# Designing a nanobody against PncC

Target, nicotinamide-nucleotide amidohydrolase PncC from Alphaproteobacteria: MFDTQLMGKAEEILSIGRERHLRIAAAESCTGGLIAALLTEIPGSSSVIGRSFVTYSNRAKREVLGVDVDILKEHGAVSEAVVRAMARNTFDMTTAHLTVAVSGIAGPGGGSDDKPVGTVHMATAMKDDVIHQCCQFGDIGRSAVRIATVHAATDMLLDRLKN

Starting nanobody, numbered sequentially rather than by antibody convention: DVQLVESGGGVVQPGGSLRLSCVASGYPLGISAAGWYRQAPGKEREKVAHISILGLTIYADSAKGRFTISRDESKNTVYLQMNSLRPEDTAAYYCRALLLGSDDAYWGQGTLVTVSS

Backbone model:
């Protein structure tokens, strides 16, 4: 299902989480559950992964994660403000010690001049700290953007766990 | 047509409790998610508590441990139980609700809470 590199990253995330007794949760939009699918592919992942959310629509982001309607209207779903809120609110709503959120434009449509296809915002929340990253993967195909997002999100998770 | 009506505000001494209610009427599908906001004189409106469609809750740091948001779906009502009230909790409190099938949020008219010794 996932390549050897992603599987290795997932195994490392879960190993660190298990050793340190940490809970991890994801809030996904453009990836549609692929981050959760990767992490739960590893046997024994339930000791670290309790729940994750797929908030594919703006309504879901508001209703499930409590993302403020005003920041969705002002900044759009694919934005630093919204993805920070997704990560933070997931952290606040669950028992997770570390959360990751992703929101982006996988294409083939949905892009614009300032947010072209392949634009993906992501954020992690841990305690009182939220770290954001924006990636520009380009118009490389819908599935390729989604998988590239999984790679970048798992890298962010590992960085938070190791630092 | 669609109305959110808050009640339960009033004057209370520091350390006291109040229970606010927000009732939705005029909409057949009901509330999906809701929150309580407050605005003190001269300040910006701030979110105090939120309850998601799944029943998960978020609280502002100033409210954690003292306030509890809840929802009764059968009565189309959202509650805010406020305990251990402080003078800084004095504000107009507003309900904001998302309704099933609607893309917009609705506001109530507000209910005044005054905490004074």
């Amino acid at each position: 299902m996932f390549d050897t590199q992603l599987m290795g990253k997932a195994e490392e995330i879960l190993s660190i989480g298990r050793e340190r007794h940490l809970r991890i949760a994801a809030a996904e939009s453009c990836t549609g559950g692929l981050i959760a699918a990767l992490l739960t592919e590893i046997p024994g992942s339930s000791s670290v992964i309790g729940r994750s959310f797929v908030t594919y629509s703006n309504r879901a982001k508001r209703e499930v994660l409590g993302v403020d309607v005003d920041i969705l209207k002002e900044h759009g779903a694919v934005s630093e403000a919204v993805v920070r809120a997704m990560a933070r609110n997931t952290f606040d709503m669950t028992t997770a010690h570390l959360t990751v959120a992703v929101s982006g434009i996988a294409g083939p449509g949905g892009g614009s001049d300032d947010k072209p296809v392949g634009t993906v915002h992501m954020a992690t929340a841990m305690k009182d700290d939220v770290i954001h990253q924006c990636c520009q993967f380009g118009d490389i195909g819908r599935s390729a953007v989604r998988i590239a997002t999984v790679h970048a999100a798992t890298d962010m998770l590992l960085d938070r766990l190791k630092n | 047509d669609v109305q959110l009506v808050e009640s339960g505000g009033g004057v209370v001494q520091p350390g006291g409790s109040l229970r606010l209610s927000c009732v939705a009427s005029g909409y057949p599908l009901g509330i999906s998610a809701a929150g309580w906001y407050r605005q003190a004189p001269g300040k910006e409106r701030e979110k105090v508590a939120h309850i998601s469609i799944l029943g998960l809750t978020i609280y502002a740091d100033s409210a954690k441990g003292r306030f509890t948001i809840s929802r009764d779906e059968s009565k189309n009502t959202v509650y805010l139980q406020m305990n251990s009230l402080r003078p800084e909790d004095t504000a107009a409190y507003y309900c904001r609700a998302l309704l099933l099938g609607s893309d917009d949020a609705y506001w109530g008219q507000g209910t005044l809470v005054t905490v004074s010794s």

All structures and effects on binding here are computed predictions, not measurements.

## The CDR loops around target Arg59 and Val64

Binder His50 rests against target Gly66, Ile53 against Glu63 and Val64, and Asp103 against Arg59 and Arg62. Is a mutant with histidine 50 to asparagine, isoleucine 53 to asparagine and aspartate 103 to tryptophan predicted to bind more tightly or loosely?

Prediction: Far more loosely, so the starting nanobody remains the working design. No reliable complex emerges, and no single mutation can be blamed.

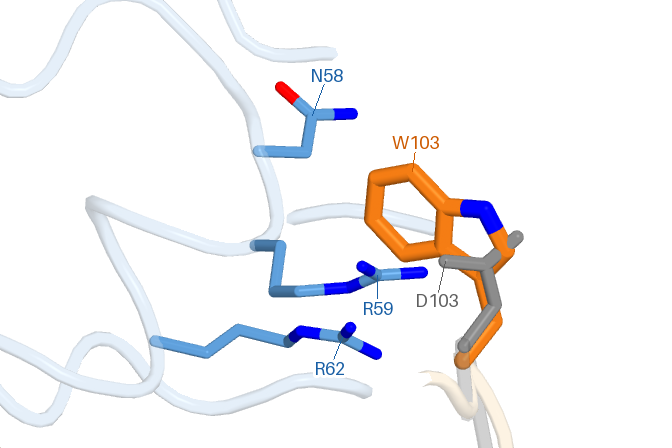
Aspartate 103 to tryptophan, overlaid on the earlier pose near target Arg59 and Arg62, with the old side chain gray, the new orange and target residues blue. In every panel, a dashed line is a polar contact in that particular model; the discussion ignores those that don't recur across predictions.

Binder Leu56 contacts target Phe53 and Met93, while Ser102 grazes target Arg59, Asp103's salt-bridge partner. What do leucine 56 to isoleucine, serine 102 to asparagine and aspartate 103 to proline do to predicted affinity?

Prediction: They reduce it sharply. The binder's placement is uncertain, though lost charge or a stiffened CDR3 might contribute.

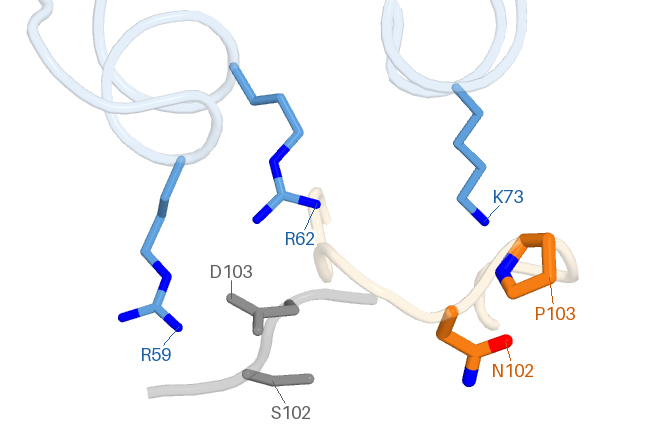
Aspartate 103 to proline and serine 102 to asparagine, overlaid on the earlier pose near target Arg59, Arg62 and Lys73.

Binder Leu54, in CDR2, leans on target Phe53. Does leucine 54 to phenylalanine worsen modelled binding?

Prediction: Yes. The ring settles against target Val64 instead, apparently a poor exchange in this setting.

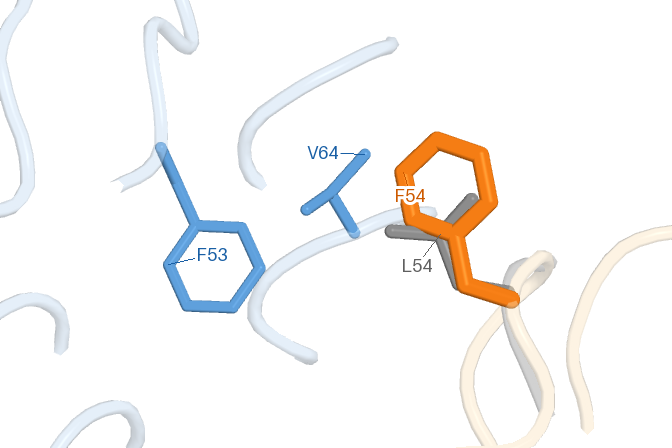
Leucine 54 to phenylalanine, with target Phe53 and Val64.

Binder Ser102, in CDR3, only brushes target Arg59. Is serine 102 to threonine expected to tighten or loosen binding?

Prediction: Neither; it roughly matches the working design and is not kept. Thr102 makes a backbone hydrogen bond to target Arg59, with no evident benefit.

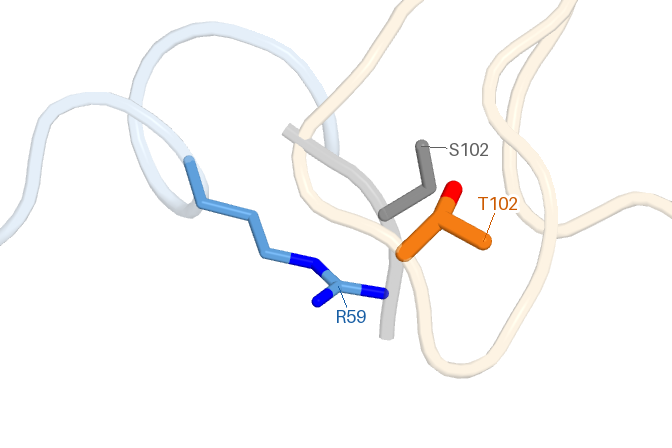
Serine 102 to threonine, with target Arg59.

## The acidic patch and the CDR2 surface

Binder Ile53 touches target Glu63 and Val64, Arg96 pairs with target Asp68 and Asp70, and Gly101 skims target Arg59. How do isoleucine 53 to arginine, arginine 96 to methionine and glycine 101 to glutamine affect computed affinity?

Prediction: They greatly reduce it. With no trustworthy structure, lost salt bridges and crowding in CDR2 are only possible explanations.

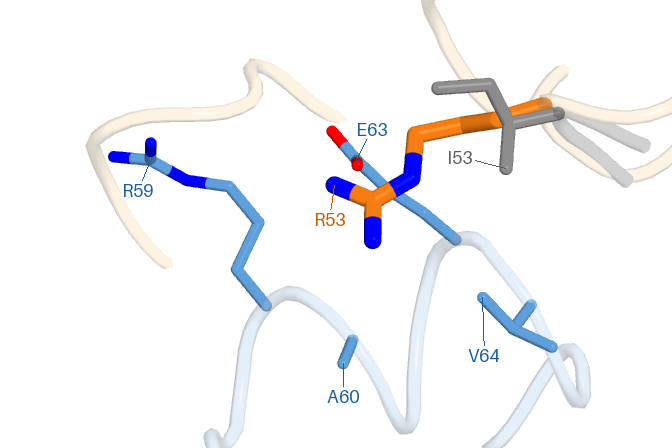
Isoleucine 53 to arginine, overlaid on the earlier pose near target Arg59, Glu63 and Val64.

Binder Arg96, in CDR3, forms salt bridges with target Asp68 and Asp70. Is arginine 96 to tyrosine alone predicted to worsen binding?

Prediction: Yes. Tyrosine finds no stable partner. The binder's framework engages target Asp68 through a Tyr37 hydrogen bond and a Lys47 salt bridge, apparently without making up the loss.

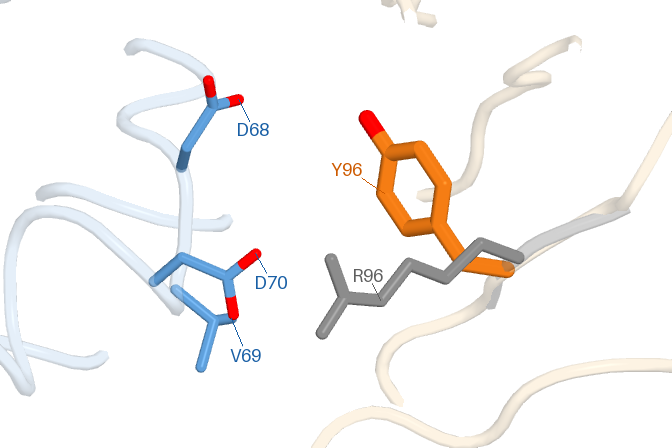
Arginine 96 to tyrosine, with target Asp68, Val69 and Asp70.

Binder Ser52 meets target Val64, Thr57 grazes target Asp92 and Met93, and Asp103 contacts target Arg59 and Arg62. With serine 52 to histidine, threonine 57 to isoleucine and aspartate 103 to glutamate, is modelled binding tighter or looser?

Prediction: Much looser, with no dependable pose to explain why. Preserving the negative charge at 103 does not protect this combination.

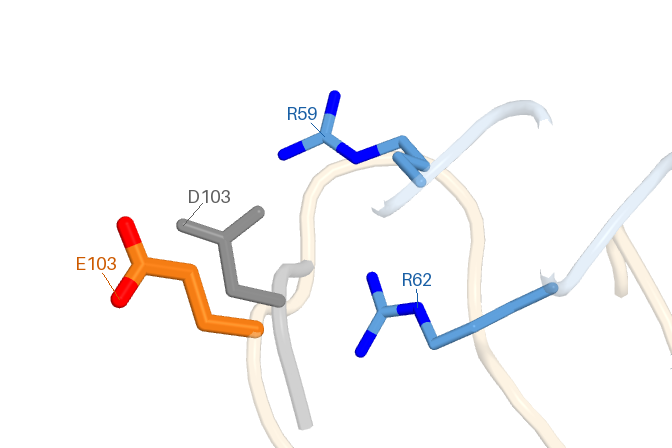
Aspartate 103 to glutamate, overlaid on the earlier pose near target Arg59 and Arg62.

The working design still pairs Arg96 with target Asp68 and Asp70. What does arginine 96 to histidine do to predicted affinity?

Prediction: It lowers it steeply. His96 merely brushes target Arg62, and binder Asp103 loses its salt bridge to Arg59. Shorter and mostly neutral, histidine probably cannot replace arginine's attraction to the acidic patch.

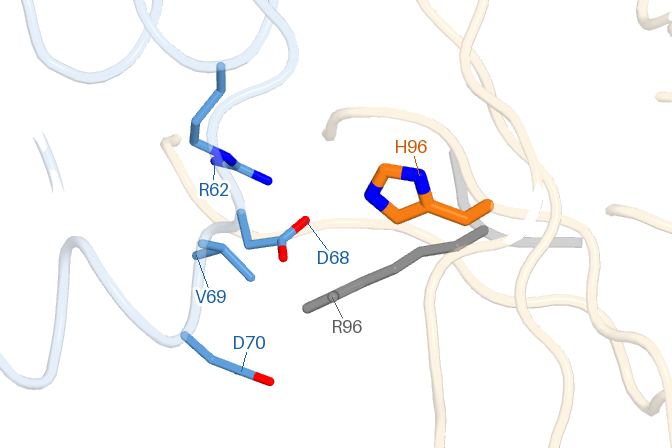
Arginine 96 to histidine, with target Arg62, Asp68 and Asp70.

In CDR2, Ile53 contacts target Glu63 and Val64, Leu54 meets target Phe53, and Leu56 spans target Phe53 and Met93. Do isoleucine 53 to leucine, leucine 54 to proline and leucine 56 to phenylalanine worsen expected binding?

Prediction: Yes. Leu53 keeps the backbone hydrogen bond to target Glu63 but leaves Val64, which Pro54 now touches instead of Phe53. Phe56 keeps leucine's partners. Shape may matter here as well as hydrophobicity.

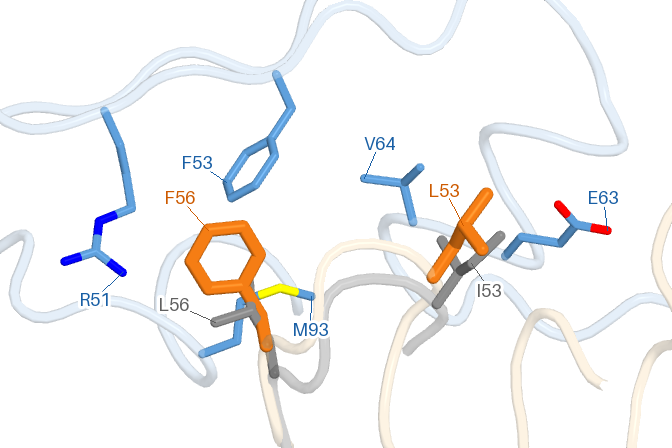
Leucine 56 to phenylalanine and isoleucine 53 to leucine, with target Phe53, Glu63, Val64 and Met93.

## Around target Gly66 and Arg62

Binder His50, in CDR2, lies against target Gly66. Is the histidine 50 to phenylalanine mutant predicted to bind more tightly or loosely?

Prediction: More tightly, and it becomes the working design. Phe50 also covers target Gly66, so the contacts alone do not explain the gain. A nonpolar ring may sit better on the backbone that glycine leaves exposed.

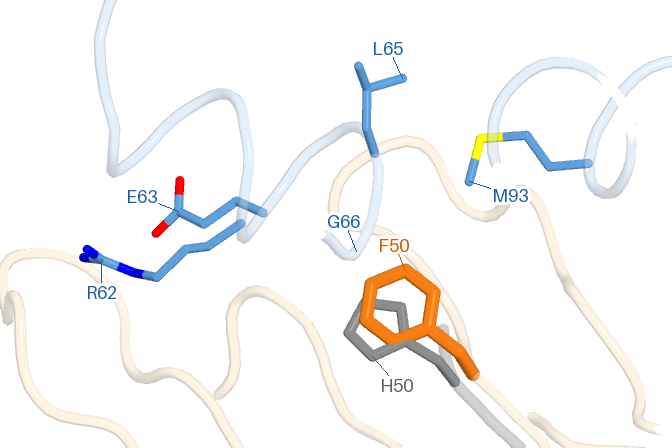
Histidine 50 to phenylalanine, with target Glu63, Leu65 and Gly66.

In CDR3, Arg96 pairs with target Asp68 and Asp70, Leu100 has no lasting contact, and Ala105 skims target Val69. What do arginine 96 to tyrosine, leucine 100 to glutamate and alanine 105 to aspartate do to computed affinity?

Prediction: They raise it, and all are kept. Asp105 forms a salt bridge with target Arg62 and presses against Val69. Tyr96 only grazes those residues, and Glu100 brushes target Arg59.

Elsewhere, binder Ser32 and Tyr37 gain hydrogen bonds to target Arg59 and Asp68 respectively, and binder Arg45 pairs with target Asp70. Ser32 loses its packing against target Glu63, and Asp103 its salt bridges to target Arg59 and Arg62. Since Tyr96 alone hurt earlier, its acceptance probably depends on the accompanying mutations or Phe50.

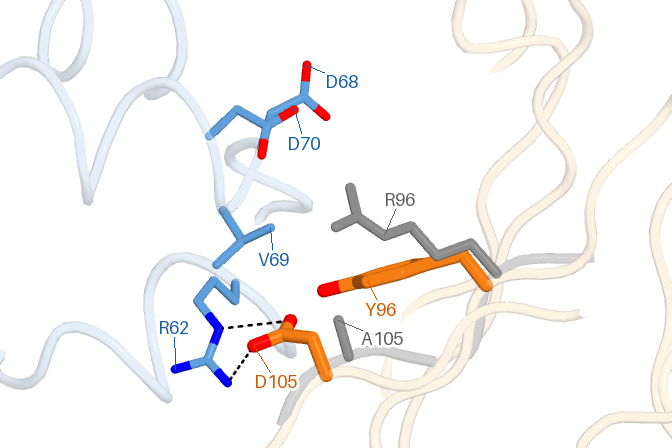
Arginine 96 to tyrosine and alanine 105 to aspartate, with target Arg62, Asp68, Val69 and Asp70.

## CDR2 against target Met93 and Val64

Binder Ile58 nestles against target Asn89, Asp92 and Met93. Is the isoleucine 58 to phenylalanine mutant expected to bind worse than the working design?

Prediction: Yes, worse. Phe58 retains target Asp92 and Met93 but loses Asn89, suggesting that the smaller, branched side chain fits this helix better.

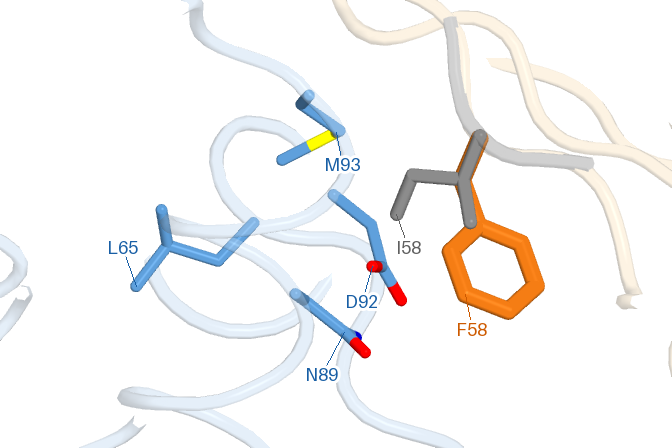
Isoleucine 58 to phenylalanine, with target Asn89, Asp92 and Met93.

Binder Ser52 touches target Val64, Leu54 touches target Phe53, and Ser102 now makes a backbone hydrogen bond to target Arg59. Do serine 52 to asparagine, leucine 54 to phenylalanine and serine 102 to threonine tighten or loosen modelled binding?

Prediction: They tighten it and join the working design. Asn52 adds a hydrogen bond to the backbone of target Val64, and Phe54 moves onto that valine as binder Ile53 leaves it. Thr102 keeps the backbone bond, and binder Asp103 regains its salt bridge to target Arg62. Asn52 is a plausible contributor, since the other mutations did not help individually earlier, but it is never tested alone.

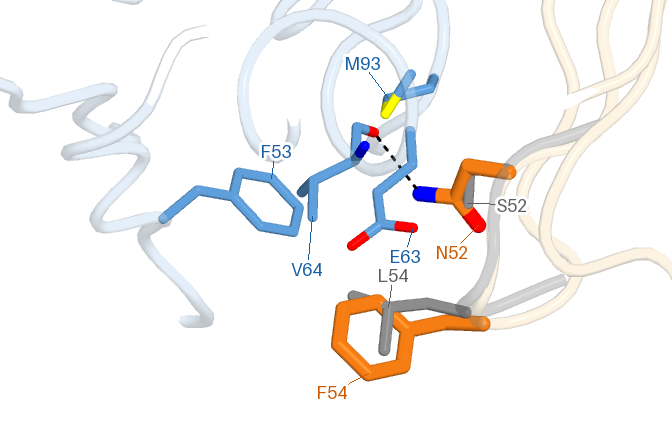
Serine 52 to asparagine and leucine 54 to phenylalanine, with target Phe53, Glu63 and Val64.

## CDR3 along the charged helix

Binder Thr57 skims target Asp92 and Met93, Leu98 lies across target Arg59, Arg62 and Glu63, and Asp103 pairs with Arg62. How do threonine 57 to valine, leucine 98 to phenylalanine and aspartate 103 to serine change predicted affinity?

Prediction: They reduce it greatly. Val57 and Phe98 keep the same partners, but Ser103 trades its bonds with target Arg62 for a backbone hydrogen bond to Arg59. Binder Asp105 leaves target Val69, although CDR2 gains some packing. Lost charge or extra bulk at 98 may be responsible.

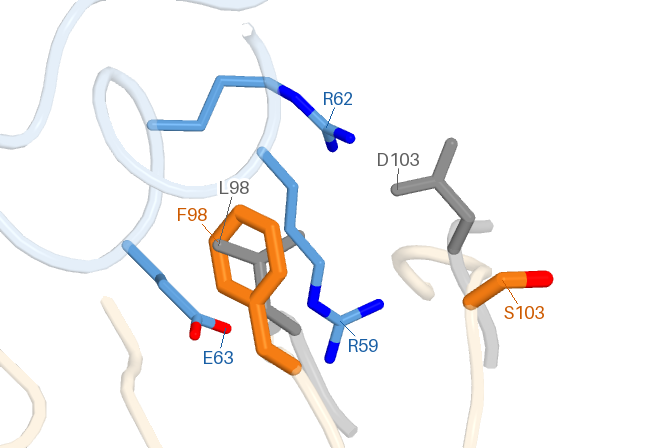
Leucine 98 to phenylalanine and aspartate 103 to serine, with target Arg59, Arg62 and Glu63.

Binder Phe54 rests on target Val64, Leu98 covers target Arg59, Arg62 and Glu63, and Leu99 makes a backbone hydrogen bond to Arg59. Do phenylalanine 54 to leucine, leucine 98 to glutamate and leucine 99 to valine worsen computed binding?

Prediction: Yes, severely. Leu54 scarcely reaches target Phe53, while Val99 preserves the backbone bond. Glu98 contacts only target Arg62, forming a salt bridge as binder Asp105 loses its own. The acids may compete for that arginine, giving up packing for little return.

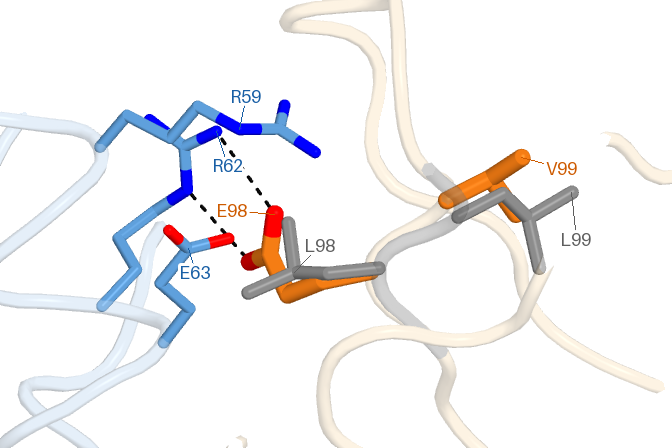
Leucine 98 to glutamate and leucine 99 to valine, with target Arg59, Arg62 and Glu63.

## The whole interface

The best design carries Phe50, Asn52, Phe54, Tyr96, Glu100, Thr102 and Asp105. It is predicted to bind far better than the start, with a confidently modelled interface.

Final sequence: DVQLVESGGGVVQPGGSLRLSCVASGYPLGISAAGWYRQAPGKEREKVAFINIFGLTIYADSAKGRFTISRDESKNTVYLQMNSLRPEDTAAYYCYALLEGTDDDYWGQGTLVTVSS

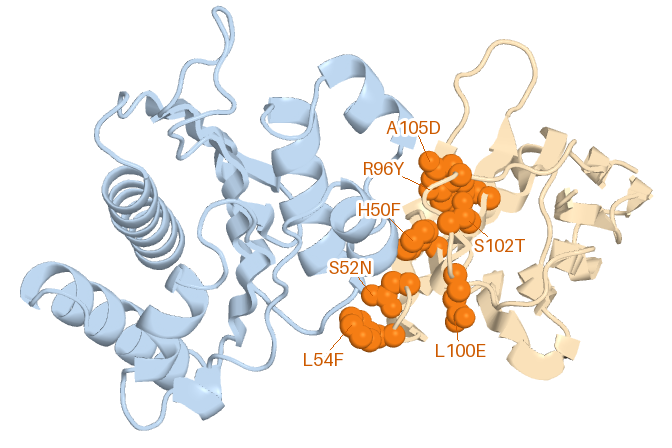
The final complex, with the target pale blue, the binder pale orange and side chains that differ from the start as orange spheres.

In CDR2, the predictions favor a nonpolar ring at 50 over target Gly66, and aliphatic side chains at 53, 56 and 58 against target Glu63, Phe53 and Met93. Around target Val64, they favor a small hydrogen-bonding side chain at 52 combined with phenylalanine at 54.

In CDR3, they favor leucine at 98 across the charged helix and aspartates at 103 and 105 facing target Arg62. Target Asp68 and Asp70 appear to need partners, either binder Arg96 or framework Tyr37, Arg45 and Lys47.

The predictions discourage phenylalanine at 58 and replacing Arg96 without compensating changes. Every mutant altering Ile53, Leu98 or Asp103 also fares worse, though always alongside other mutations, so preserving these binder residues is a reasonable precaution.